Nanobody edits against a bacterial glyoxalase/bleomycin resistance protein/dioxygenase

The target protein: MKIEHFACQVADADAVASWYSQHLGFTVKRSGEAGYPMHFLLDQSGEVMIEFYTNPSIETPVYSAMNPLVFHIAFVCDDPETTTTRLCAAGAALVSGPDETAAGDKLAMLRDPWGLAIQLCQRATPML

The starting nanobody: EVQLVESGGGLVQPGGSLTLSCAASGFTFSDYVMAWYRQAPGKKRELVAGINEVGLTYYADSVKGRFTISRDNAKNSVYLQMNSLRAEDTAVYYCAALIYDERARKWKLYWGQGTLVTVSS

Folding the sequences together gives this model.
């Protein structure tokens, strides 16, 4: 089994998709038909997608109220310090780090402009 | 050659104010994000405030409401107004520029030498 995608209900799928494409290097693979805000975003690996949609039948979580350890999306990152500054200048908020763990990993936790927790990971030994 | 020169650091009492300045050269200043970092003794360097090319600002939670970042593109300068200073604000403050390196295909942070701010009674 391979992960094809993760899906998130968001308040403005068009704006979310635009932000992830512009700042995290995602490519829009497929969008919803006219009048349905939905986007499949393919990551830079070409192997995994995130689906963002604004379904009017579903309540949007208050992501900023969720502890980041409940749910977050983690990215491979070459330079967490530089990337933290770039994403914060684009409307993200820094939650913690970048900090080095005992294992030598550099980790930063942020929230995107909609409060969704995202993690930047520079591993001492790459896991992927 | 990118150069960033900070000034305005010093000794100040708790509750006092300081303005830090950073003069930038060697790049197209108006095109890039400018930021202030700080490093307290024994701690990691942390992002304090940022301002992008269109004037959107970011502040660390620890300084929101007390610090204000601004830029003057005509003078190639970025400023940090620090009000209601506390002992925990004691640090070396660094100006930083976030510049896209076309050769490396990467964003890079460029640093000034730092200016010391000491908040002490």

The site centres on a helical stretch of the target bearing Glu81, Thr82, Thr85, Arg86, Cys88 and Ala89. Every structure and ranking here comes from computation, with nothing measured. Numbering is sequential along each chain rather than by an antibody scheme. All edits are to the binder, and each mutant is compared with the template, the best design so far.

Problem: Binder Val54, in CDR2, has no steady target contact. What does p.Val54Arg do?

Solution: The mutant ranks far worse. No reliable pose emerges, and the contacts do not explain why.

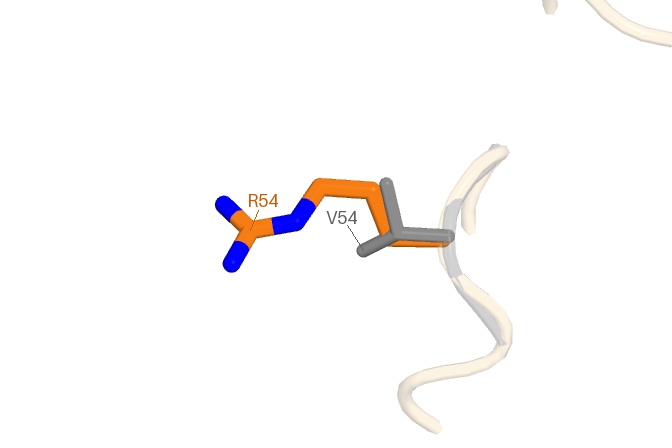
The p.Val54Arg edit is overlaid on the template's pose, old side chain gray and new orange, with no target residue (blue in other close-ups) near enough to draw. Throughout, dashed lines are the polar contacts of just the one model drawn; the text goes by what most predictions agree on, which may be fewer bonds.

Problem: Binder Lys108, in CDR3, grazes target Thr82. How does p.Lys108Arg fare?

Solution: It ranks about the same, so the template stays. Arginine keeps both the positive charge and the faint contact.

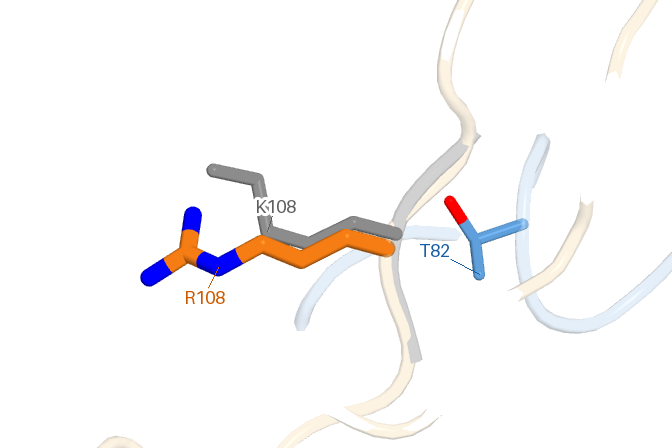
The p.Lys108Arg edit appears beside target Thr82.

Problem: Binder Leu56, in CDR2, makes no lasting contact. What follows from p.Leu56His?

Solution: This mutant ranks better and becomes the template. His56 rests against target Ala89, so its ring probably extends the contact surface.

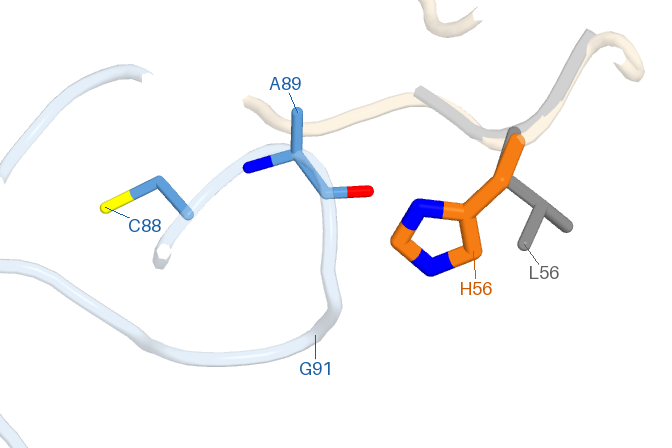
The p.Leu56His edit appears with target Cys88, Ala89 and Gly91.

Problem: In this template, CDR3 Leu98 lies against target Arg86. What about p.Leu98Lys?

Solution: It ranks far worse and cannot be placed with confidence. A likely cause is the positive charge brought beside Arg86, where a nonpolar side chain sat.

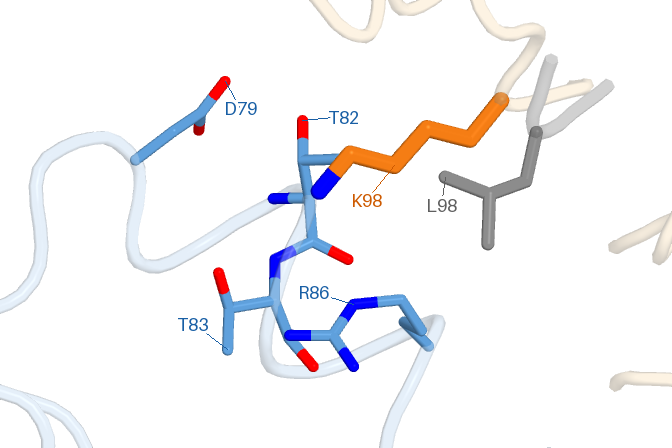
The p.Leu98Lys edit is overlaid on the template's pose near target Asp79, Thr82, Thr83 and Arg86.

Problem: How does p.Leu98Gln, at the same contact with target Arg86, compare?

Solution: The ranking is again far worse, and the pose is uncertain. Glutamine is polar but neutral, which suggests that the position needs hydrophobic packing.

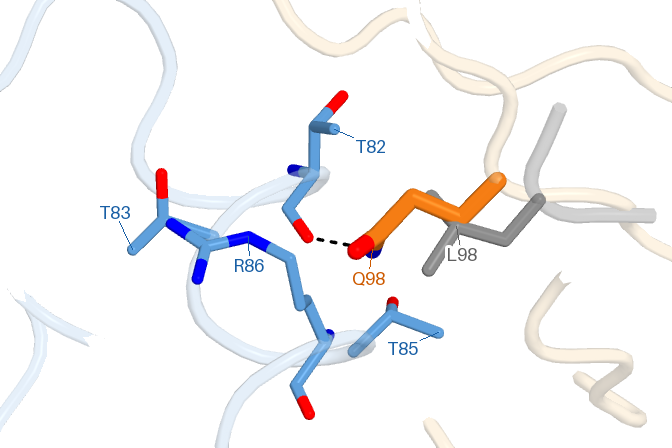
The p.Leu98Gln edit appears with target Thr82, Thr83, Thr85 and Arg86.

Problem: In CDR3, Arg103 and Arg105 lack steady contacts, while Lys108 brushes target Thr82. What comes of p.Arg103Glu + p.Arg105Gly + p.Lys108Arg?

Solution: Together they rank far worse. Contacts at the edited positions are unchanged, but binder Arg45 loses its salt bridge to target Glu81. Altered loop charge or flexibility may contribute, though no single edit can be blamed.

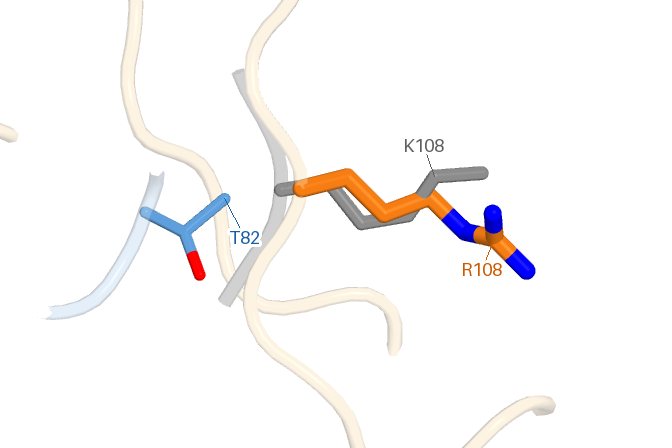
The p.Lys108Arg edit is drawn with target Thr82.

Problem: Binder His56 touches target Ala89, binder Asp101 has no steady partner, and binder Lys108 grazes target Thr82. Where does p.His56Leu + p.Asp101Asn + p.Lys108Arg rank?

Solution: It ranks worse. Leu56 meets target Ala90 and binder Leu98 gains target Thr85, but framework Trp111 loses target Glu81. Undoing the helpful histidine is a plausible cause, although the other edits may share in it.

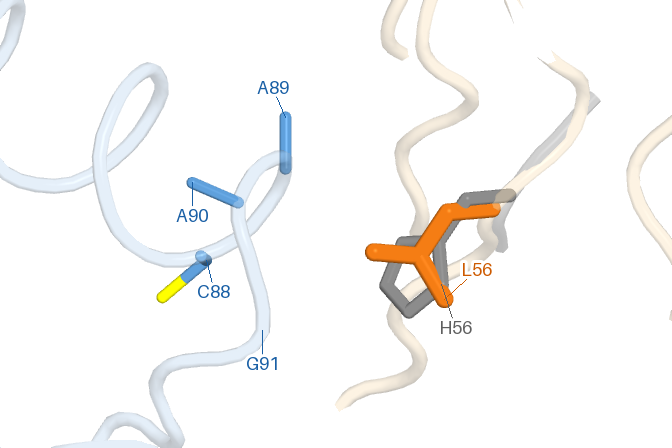
The p.His56Leu edit appears with target Cys88, Ala89, Ala90 and Gly91.

Problem: What does p.Lys108Leu do at that light contact with target Thr82?

Solution: The mutant ranks worse. Leu108 still only skims Thr82, which binder Leu98 now also contacts. Since arginine is tolerated, this peripheral position may prefer a positive, water-friendly side chain.

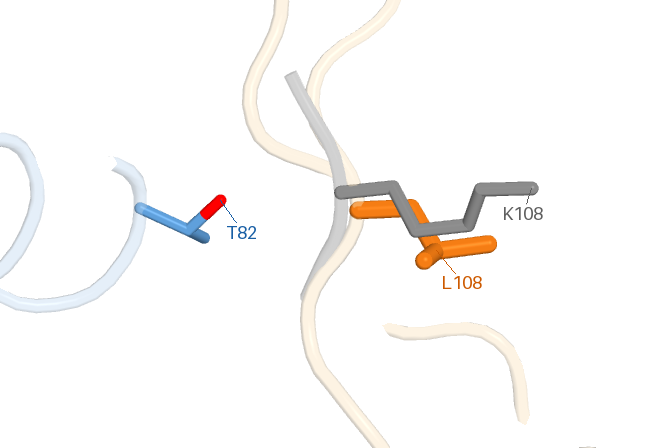
The p.Lys108Leu edit appears beside target Thr82.

Problem: Binder Ala35, in CDR1, grazes target Thr85. In CDR2, Asn52 hydrogen-bonds to the backbone of target Ala89, and Tyr58 leans on target Cys88. How does p.Ala35Gly + p.Asn52Asp + p.Tyr58Met fare?

Solution: It ranks far worse, without a dependable pose. Aspartate lacks asparagine's hydrogen-bond donor, methionine lacks tyrosine's ring, and glycine loosens the backbone. Any of these could matter.

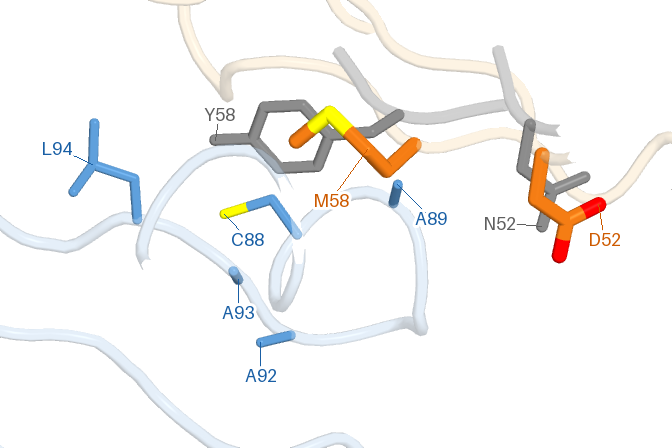
The p.Asn52Asp + p.Tyr58Met edits appear with target Cys88, Ala89, Ala92, Ala93 and Leu94.

Problem: Binder Val33, in CDR1, sits against target Ala89. What is the effect of p.Val33Leu?

Solution: The result ranks far worse. Yet Leu33 reaches both target Thr85 and Ala89, and binder Leu98 gains target Thr82. These contacts do not explain the drop, though extra bulk may crowd the helix.

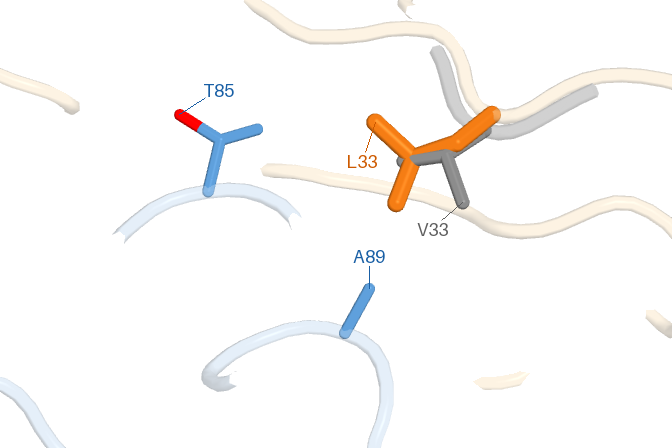
The p.Val33Leu edit appears with target Thr85 and Ala89.

Problem: Binder Leu98 contacts the positively charged target Arg86. What happens with p.Leu98Asp?

Solution: It ranks far worse, and no trustworthy pose is found. Positive, neutral polar and negative replacements all fare badly, so leucine probably serves by covering the nonpolar stem of Arg86.

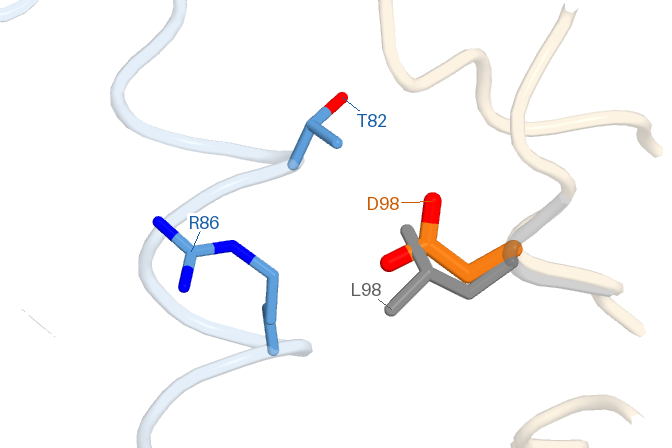
The p.Leu98Asp edit is overlaid on the template's pose near target Thr82 and Arg86.

Problem: Binder Trp107, in CDR3, also lies against target Arg86. Where does p.Trp107Arg land?

Solution: This one ranks worse. Arg107 keeps the contact and binder Leu98 adds target Thr82, but pairing two positive side chains is probably unfavorable.

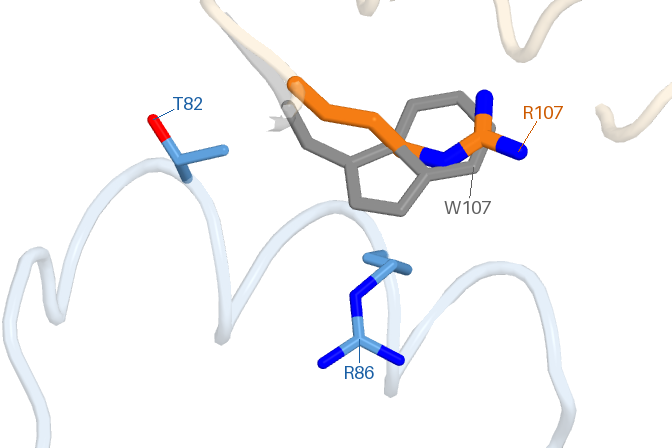
The p.Trp107Arg edit appears with target Thr82 and Arg86.

Problem: What does p.Val33Ala do where the binder's valine meets target Ala89?

Solution: It ranks worse. The shorter Ala33 hardly reaches Ala89. Taken with the leucine result, this suggests that valine's size suits the gap.

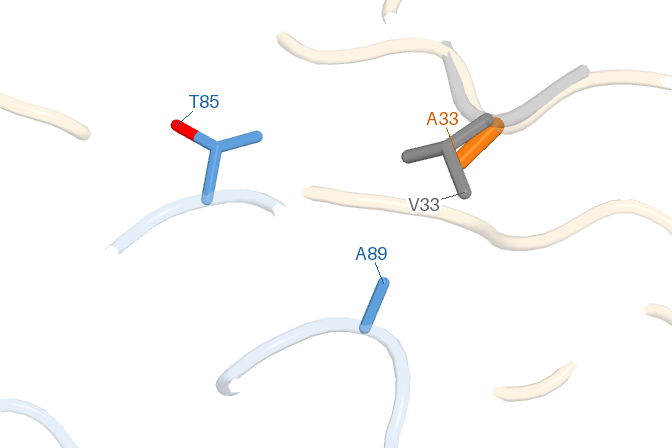
The p.Val33Ala edit appears with target Thr85 and Ala89.

Problem: Binder Val33 and Tyr58 contact target Ala89 and Cys88 respectively, while CDR3 Leu109 covers target Glu81 and Thr82. What about p.Val33Met + p.Tyr58Trp + p.Leu109Gln?

Solution: The combination ranks far worse and has no convincing placement. Two contact residues grow and a third turns polar, so crowding or lost hydrophobic packing could be responsible.

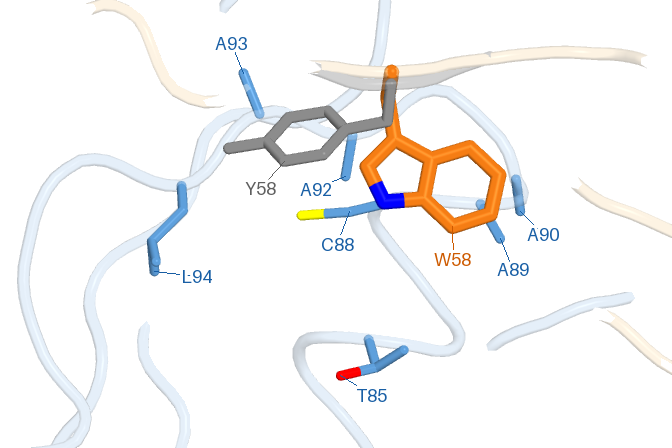
The p.Tyr58Trp edit is overlaid on the template's pose near target residues including Thr85, Cys88, Ala89 and Leu94.

Problem: The ring of binder Trp107 rests on target Arg86. How does p.Trp107Asp fare?

Solution: It ranks better and is carried forward with His56. Asp107 forms a salt bridge with Arg86, and binder Leu98 gains target Thr82 and Thr85. Charge complementarity is the likely reason, consistent with arginine's poorer showing here.

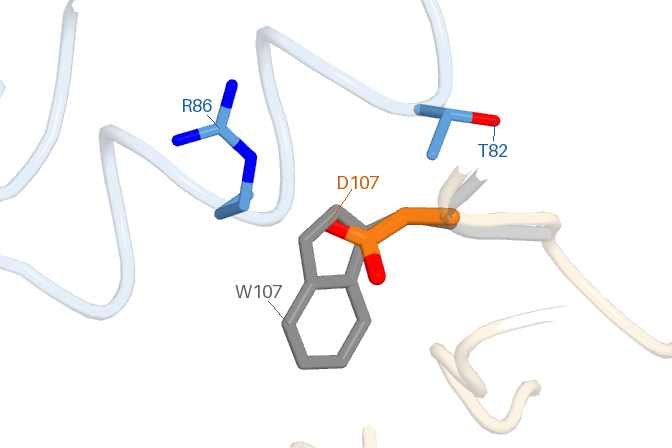
The p.Trp107Asp edit appears with target Thr82 and Arg86.

Problem: Binder Leu98 now touches target Thr82, Thr85 and Arg86, binder Arg105 has no steady contact, and binder Leu109 meets target Glu81 and Thr82. What follows from p.Leu98Ile + p.Arg105Gly + p.Leu109Ile?

Solution: The mutant ranks better and becomes the template. Ile98 keeps the same partners, Gly105 brushes target Gln44, and Ile109 retains only Thr82. Binder Tyr100 now lies against target Leu24 and hydrogen-bonds to Gln44, while binder Asn52 takes over from Val33 in packing against target Ala89. Target Glu81 loses its contact with framework Tyr37 and its salt bridge with framework Arg45. CDR3 may settle differently while keeping its hydrophobic contacts, but no edit can be credited alone.

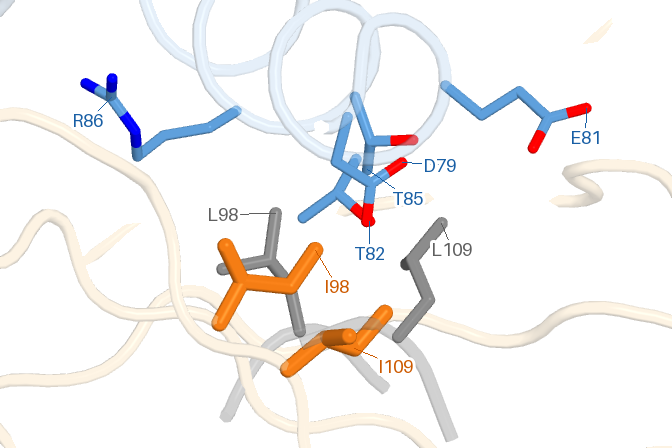
The p.Leu98Ile + p.Leu109Ile edits appear with target Asp79, Glu81, Thr82, Thr85 and Arg86.

The best design overall carries p.Leu56His + p.Leu98Ile + p.Arg105Gly + p.Trp107Asp + p.Leu109Ile. It ranks far better than the start, and its interface is predicted with confidence.

Its sequence: EVQLVESGGGLVQPGGSLTLSCAASGFTFSDYVMAWYRQAPGKKRELVAGINEVGHTYYADSVKGRFTISRDNAKNSVYLQMNSLRAEDTAVYYCAAIIYDERAGKDKIYWGQGTLVTVSS

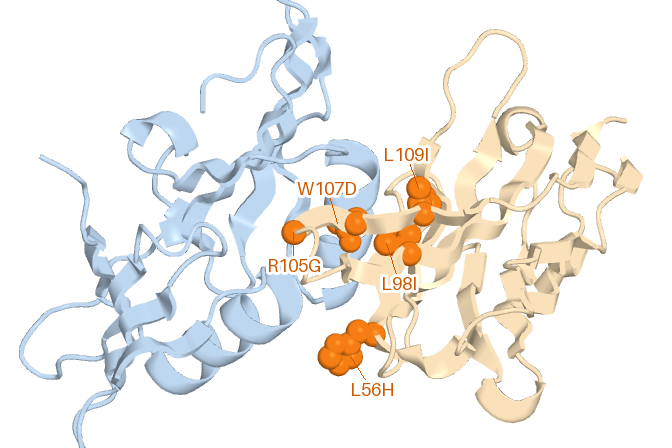
The final complex shows the target in pale blue and the binder in pale orange, with side chains that differ from the start as orange spheres.

The predictions favor a binder that meets target Arg86 in two ways: with a hydrophobic leucine or isoleucine at position 98, and with a negative charge at 107. In the final model, binder Asp107 also hydrogen-bonds to target Thr83, and the nonpolar Ile109 covers target Thr82. CDR3 widens the site through Tyr100 and the Glu102 backbone, both hydrogen-bonded to target Gln44, and through a salt bridge from Lys106 to target Asp78.

Along the helix, the favored design keeps framework Tyr37 and Leu47 on target Thr85, the amide of binder Asn52 on the backbone of target Ala89, and the ring of binder Tyr58 on target Cys88. Histidine at binder position 56 helps when introduced, though it is not among the main final contacts. On the binder, the predictions argue against polar or charged residues at 98, arginine at 54 or 107, leucine at 108, and side chains larger or smaller than valine at 33.